# A nanobody against ribonuclease VapC

The target was ribonuclease VapC from Actinomycetota.

Target sequence: MTVVVDTNVVLAALDPHDEEHARALAWYDLVDEDLVTTPLAVAEMDYLVARRSGRPGTQLLMTDLEAGALQVRWWATAMIETLAIARRWPELGLTDASLLALAPVVRTDRIATFDRRHFDAPRTADGDHFTLLP

Starting nanobody (both chains numbered sequentially): EVQLLESGGGLVQPGGSLRLSCAASGRSISSLVLAWFRQAPGKERELVSEIFYEGRANYADSVKGRFTISRDNSKNTLYLQMNSLKPEDTAVYYCNAVKRFAYSESEYWGQGTLVTVSS

The two are predicted to dock like this:
């Protein structure tokens, strides 16, 4: 089973001062699924972690990526699919749109995010709501 | 909680082959960094090989070209194929799994399986 992971969950886990820090770590301790994300989300994580926590934070992020704690996916038509979603849902940025494009590719409806407003309106291929975690 | 159980150890002549297995239970191994360690009598435990989720593997210099680490996520099992065995490969072999994210790390060990290489 697989969960698509948004930037803000990773930021919360890597920053002890984040309001959601304890919740993100507690959720991660219980996760038995593969955690997947996109290169756009990783670029955003890198930038924001660097601003919040500096080099120690970005070193942790790199170690996590090397270890496979977050598995990065980018397929041949990923950019075109991302753009289609972003045009249909203009309030989404390209990063959020890339996560929505990834979900059907890895055959999941589960998204880990603390920003429910961005993911409440879009639907799965079957017409259902995404399951938002934690 | 991850539980790891090694099997496949035994007595083998130099030049022979063995395949070690490590069956995991309690959770999927797909999100874990997996490794084999070994400890010979009177020596410290040393890394033999590790495998990452995408299939990339690292090997200790002493086993390169002779040992192959692999994983089968559908069977929740880690393997070590050991070929061209030498007496210096004699050790207890341990399965190791690490779940790491941010400031959180959990490490799991099996109880080990003995490999003896002698004439």
């Amino acid at each position: 089973m697989t969960v698509v992971v948004d930037t803000n969950v990773v930021l919360a886990a890597l920053d002890p001062h984040d309001e959601e820090h304890a919740r993100a770590l507690a959720w991660y301790d219980l996760v038995d699924e593969d955690l997947v994300t996109t290169p756009l989300a990783v670029a955003e994580m890198d930038y924001l972690v660097a601003r919040r926590s500096g080099r120690p934070g970005t070193q942790l992020l790199m170690t996590d990526l090397e270890a496979g704690a977050l598995q990065v996916r980018w397929w041949a038509t990923a950019m075109i699919e991302t753009l289609a979603i972003a045009r249909r849902w203009p309030e989404l940025g390209l990063t959020d749109a890339s996560l929505l494009a990834l979900a059907p590719v890895v055959r999941t409806d589960r998204i880990a995010t603390f920003d429910r407003r961005h993911f409440d309106a879009p639907r799965t291929a079957d017409g259902d709501h995404f399951t938002l975690l934690p | 909680e991850v539980q790891l159980l090694e099997s496949g150890g035994g007595l083998v002549q130099p030049g022979g082959s063995l395949r070690l297995s490590c069956a995991a239970s309690g959770r999927s191994i797909s999100s874990l960094v997996l490794a084999w360690f070994r400890q010979a009598p009177g020596k410290e435990r040393e890394l033999v090989s590790e495998i990452f989720y995408e299939g990339r593997a690292n090997y200790a210099d002493s086993v390169k070209g002779r040992f192959t680490i692999s994983r089968d996520n559908s069977k929740n099992t880690l393997y070590l194929q050991m070929n061209s065995l030498k007496p210096e490969d004699t050790a207890v072999y341990y399965c190791n799994a690490v779940k790491r994210f941010a400031y959180s790390e959990s490490e799991y060990w099996g109880q080990g399986t003995l490999v003896t290489v002698s004439s």

All structures and outcomes here were predicted by computer, not measured.

## 1. S30D

The binder's S30, in CDR1, hydrogen-bonded to the target's D34. Predicted affinity held roughly steady with S30D, and the swap was not kept. Aspartate found no stable partner beside this acidic residue, so the serine's bond probably contributed little.

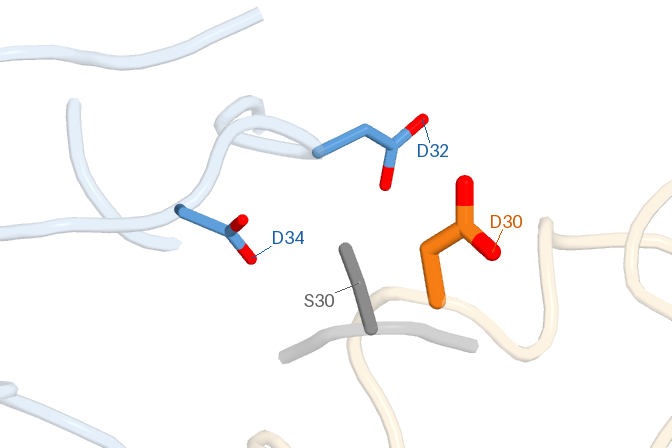
S30D near target D32 and D34, with the old side chain gray, the new one orange and the target's residues blue. Each close-up shows one of several predicted models, with close polar atoms joined by dashes; a bond that most other predictions lack is treated as absent in the text.

## 2. R56N

In CDR2, R56 only grazed the target's E66. Modelled binding for R56N was about level with the starting design, which stayed in place. Asparagine made no lasting contact, but there had apparently been little to lose.

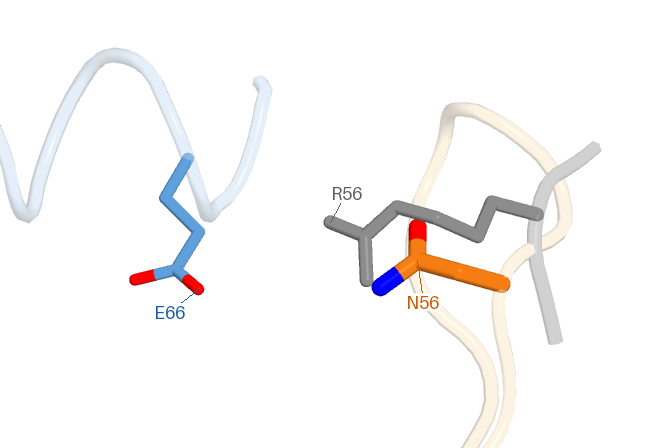
R56N beside target E66.

## 3. F101S and Y103L

This candidate replaced two CDR3 aromatics. F101 lay against the target's V10, A13, Y28, D64, A69 and L70, while Y103 rested on L14, P16, H21 and L60. Computed binding was far weaker, and the pair was dropped. The binder could no longer be placed reliably. Stripping both rings from a largely hydrophobic surface was the likely cause, though their shares could not be separated.

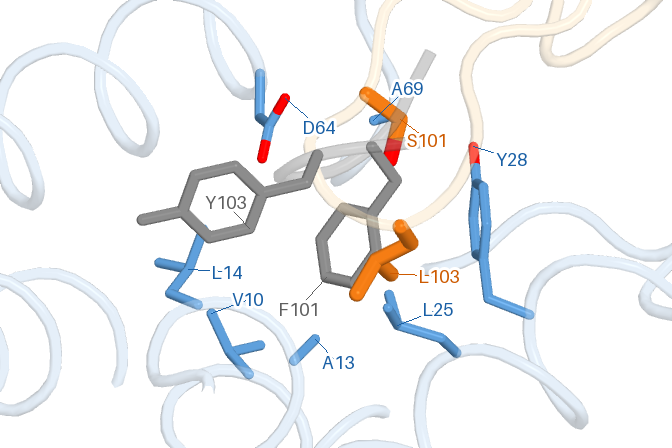
F101S and Y103L laid onto the earlier design's pose, with target V10, A13, L14 and Y28.

## 4. Y53Q

Y53, in CDR2, leaned on the target's A67, G68 and Q71. Y53Q seemed to matter little for predicted binding and was not adopted. Glutamine kept only the G68 contact. Elsewhere, binder R27 and R56 gained hydrogen bonds to the target backbone, while K99 lost one and R100 left target T63. The aromatic ring looked dispensable.

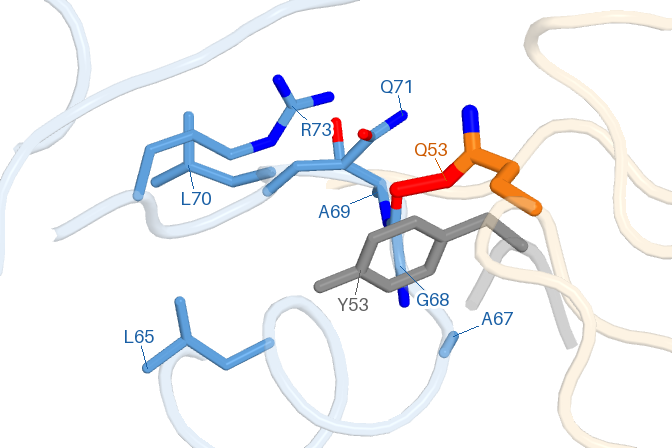
Y53Q near target A67, G68 and Q71.

## 5. A102Y

CDR3's A102 nestled against the target's A13 and L14, its backbone hydrogen-bonded to D64. A102Y was predicted to reduce affinity and was discarded. The model gave no dependable placement, and I suspect tyrosine was too bulky for the space.

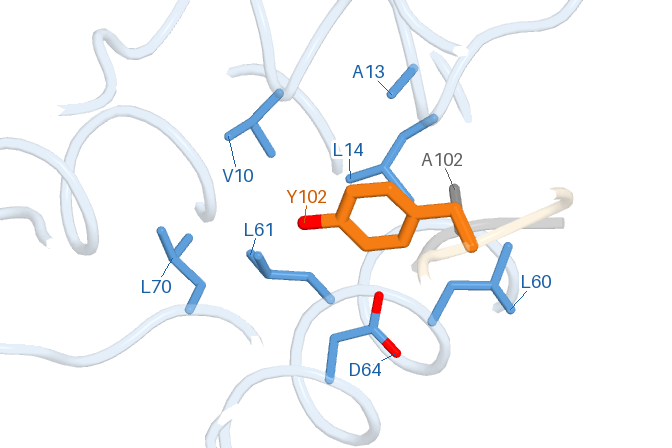
A102Y among target A13, L14, L60 and D64.

## 6. E105R

E105, further along CDR3, had no lasting contact with the target. With E105R, predicted affinity rose, and this became the best design so far. Arginine found no steady partner either, so contacts did not explain the gain. Reversing the charge may have suited an acidic target at longer range.

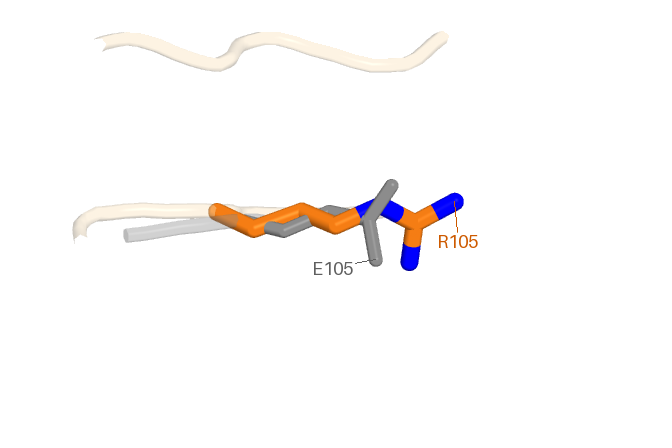
E105R, with no target residue close enough to be drawn.

## 7. A102G

A102G removed the methyl group that touched the target's A13 and L14. Modelled binding was weaker than for the best design so far, and alanine stayed. Glycine preserved the backbone bond to target D64 but lost both nonpolar contacts, and may have loosened the loop. Taken with the tyrosine result, this suggested a snug space sized for a small side chain.

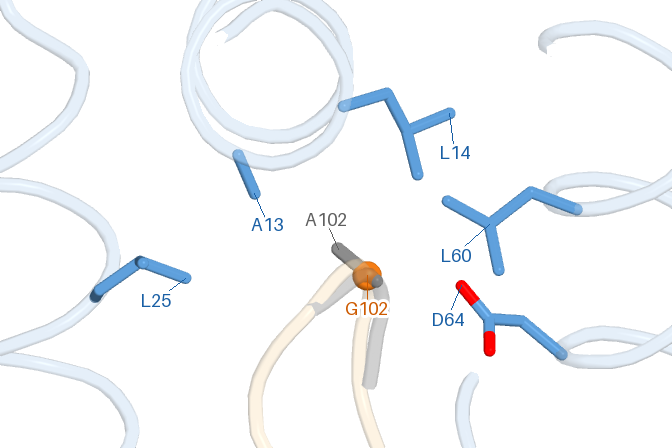
A102G near target A13, L14 and D64.

## 8. F101Y

F101Y added a hydroxyl to the CDR3 ring seated by the target's A13 and Y28. The computation gave far weaker binding, and the swap was rejected. No trustworthy binding position emerged. A close-fitting, mostly nonpolar site would plausibly offer a hydroxyl neither room nor compensation for shedding its water.

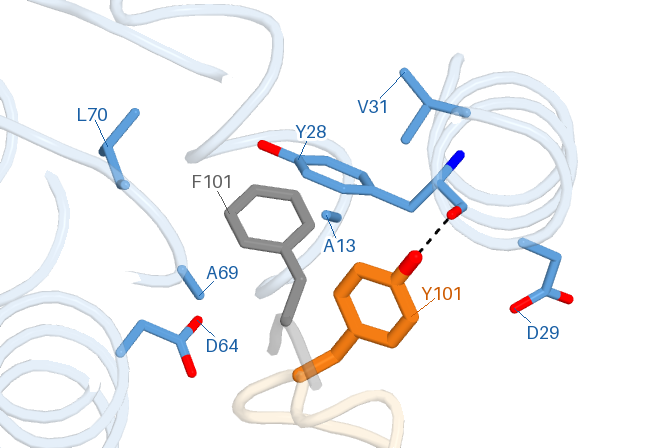
F101Y among target A13, Y28, D64 and L70.

## 9. K99M

K99, in CDR3, lay along the target's Y28 and hydrogen-bonded to the backbone of Y28, D29 and V31. K99M appeared to hurt predicted binding badly and was set aside. The docking became uncertain. Methionine has similar reach but lacks the charged, hydrogen-donating tip that those backbone carbonyls probably needed.

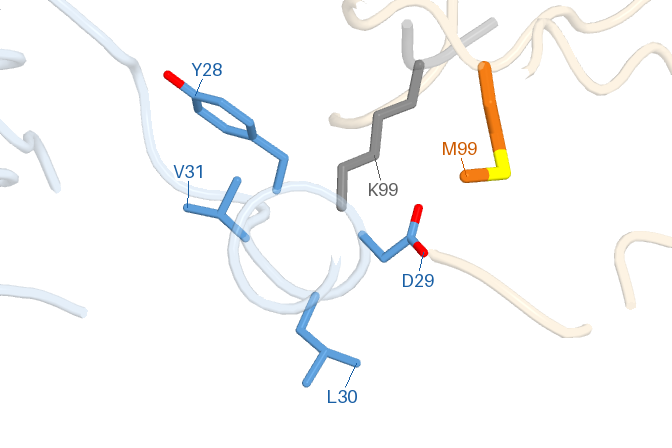
K99M beside target Y28, D29 and V31.

## 10. K99R

K99R put a guanidinium group where lysine's amine had met the same stretch of target backbone. It was predicted to enhance affinity and joined E105R in the best design so far.

Arginine bonded to the backbone of target Y28 and V31, still lay against Y28, and gained a further hydrogen bond to it. Binder F52 and R56 engaged target E66, the latter through a salt bridge, while R27 lost its packing against target D32 and R100 its backbone bond to Y28. Arginine's broad array of donors likely suited the carbonyls clustered at this helix end.

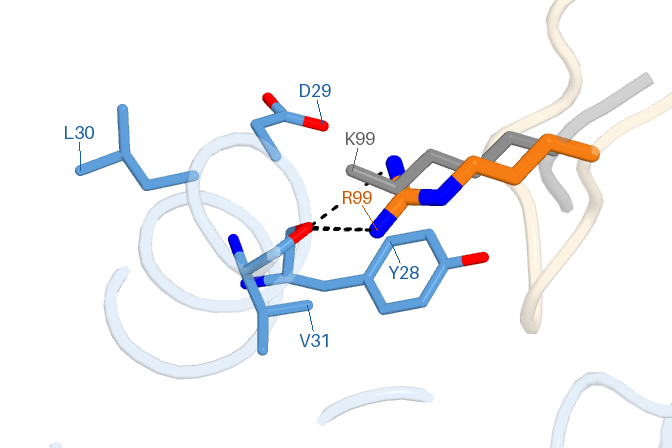
K99R beside target Y28, D29 and V31.

## 11. S28T

The binder's S28, in CDR1, just brushed the target's D32. Predicted affinity stayed about the same with S28T, so serine was retained. The threonine's backbone hydrogen-bonded to D32, while binder R56 lost its salt bridge to target E66. These changes either cancelled or counted for little.

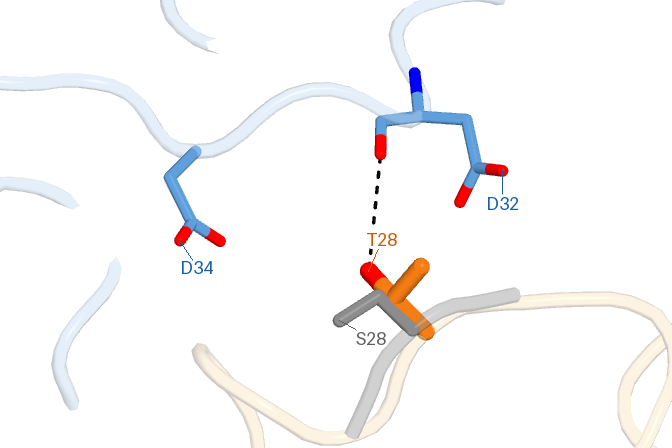
S28T near target D32 and D34.

## 12. S31Q and Y53I

CDR1's S31 only skimmed the target's D34, A67, G68, A69 and Q71, while CDR2's Y53 now rested on G68 and Q71. Modelled binding for the double swap exceeded that of the best design so far, and both changes were carried forward.

Q31 reached target D32 and E33 and hydrogen-bonded to D34. I53 sat against G68 and A69, its backbone bonded to that of A67. Binder F52 moved from target E66 to A67, E54 met Q71, and R56 bonded to the E66 backbone, while S30 lost its bonds to D34 and Q71. Glutamine's reach and a closer CDR2 fit could each have helped, but neither swap was tested alone.

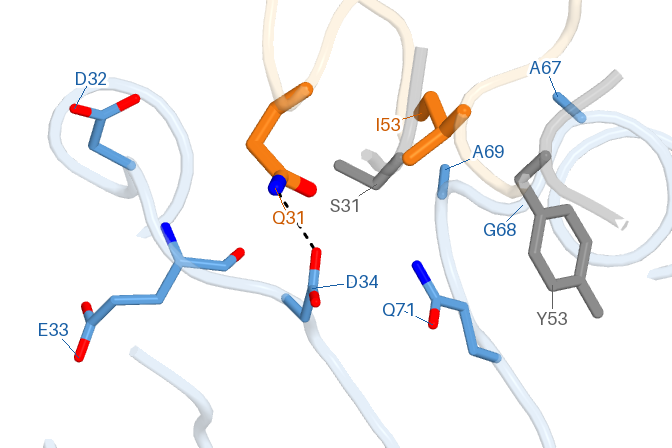
S31Q and Y53I near target D32, E33, D34, A67, G68 and A69.

## 13. F101Y and Y103L

By now, CDR3's F101 contacted the target's A13, Y28 and L35, and Y103 still covered L14, P16, H21 and L60. Computed binding with both swaps was far weaker, and neither was kept.

Y101 lay against target L25, Y28 and D29, hydrogen-bonding to D29, while L103 held only P16 and L60. Binder R99 and S104 lost their packing with Y28. The hydroxyl may have drawn the ring out of its seat. F101Y alone had already fared badly in an earlier background, so leucine's own cost remained unclear.

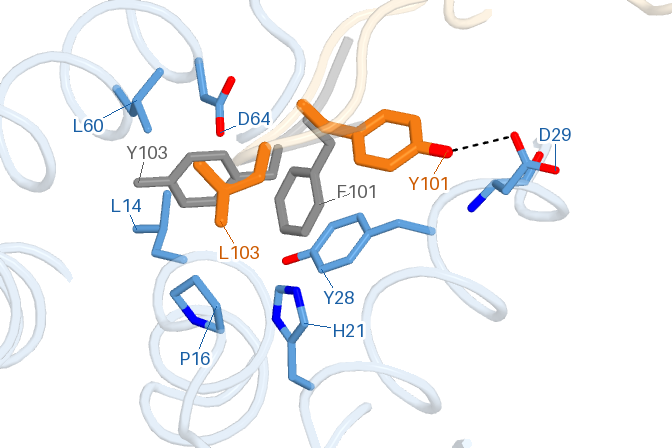
F101Y and Y103L with target L14, P16, H21, Y28, D29 and L60.

## 14. R100N

R100, in CDR3, formed a salt bridge with the target's D64, lay against T63 and bonded through its backbone to Y28. R100N looked very damaging to predicted binding and was dropped. Asparagine made only glancing contacts. Binder Q31 lost target E33 and D34, and Y103 lost H21, although S28 gained D32 and F101 gained D64. The short, neutral side chain presumably could not replace arginine's reach and charge.

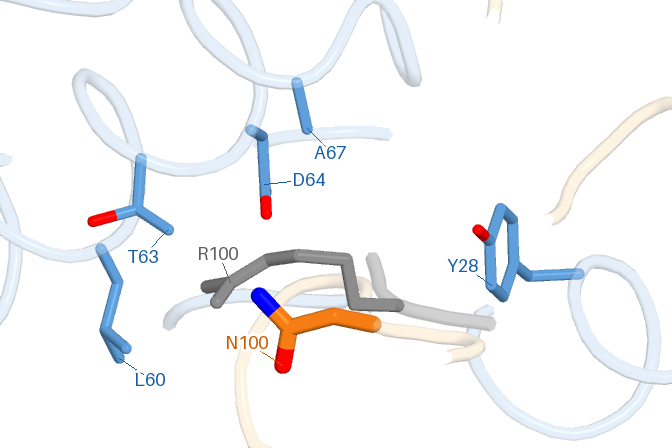
R100N near target Y28, T63 and D64.

## 15. R99S

R99 was still lying along the target's Y28 and bonding to the backbone of Y28 and V31. R99S was predicted to reduce affinity sharply, so arginine stayed. Serine made no persistent contact. Binder R100 shifted toward target E33, L35 and A69 and lost its Y28 bond, while R27 and Q31 also lost contacts. Alongside methionine, this suggested that the position needed both length and a positive, hydrogen-donating tip.

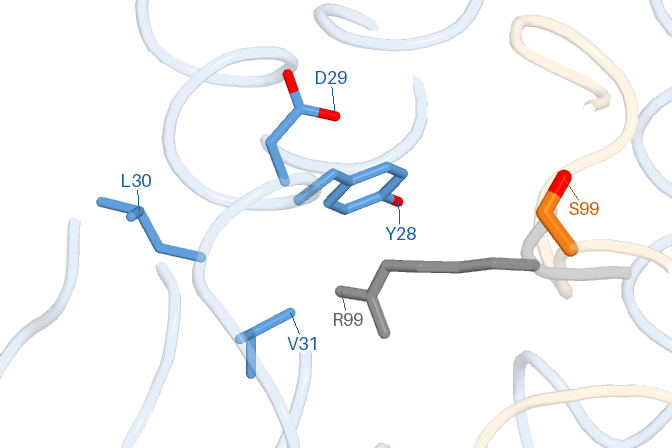
R99S near target Y28, D29 and V31.

## The final design and what the target wants

The best design overall came from candidate 12 and carried S31Q, Y53I, K99R and E105R. Its predicted binding was far stronger than the starting design's, with a confidently modelled interface.

Final sequence: EVQLLESGGGLVQPGGSLRLSCAASGRSISQLVLAWFRQAPGKERELVSEIFIEGRANYADSVKGRFTISRDNSKNTLYLQMNSLKPEDTAVYYCNAVRRFAYSRSEYWGQGTLVTVSS

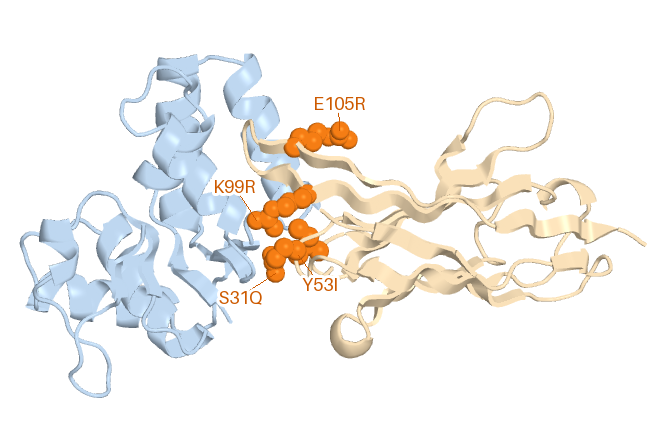
The final complex, with the target pale blue, the binder pale orange and side chains that differ from the start as orange spheres.

The predictions favored an interface carried by CDR3. Binder position 99 wanted a long, positive donor for the target backbone around Y28 and V31, with arginine ahead of lysine. Position 100 favored arginine, paired with target D64. Phenylalanine suited 101, against target A13, Y28 and L35, and alanine suited 102, beside A13 and L14. Y103 covered target L14, P16, H21 and L60, though it was never changed alone.

Around that core, the predictions preferred arginine to glutamate at binder position 105, despite no steady contact, and favored Q31 and I53 as a pair. Positions 28, 30 and 56 tolerated the swaps tried. The changes to avoid, by these predictions, were neutral residues at 99 or 100, a hydroxyl on the ring at 101, loss of both CDR3 aromatics at 101 and 103, and either bulk or glycine at 102.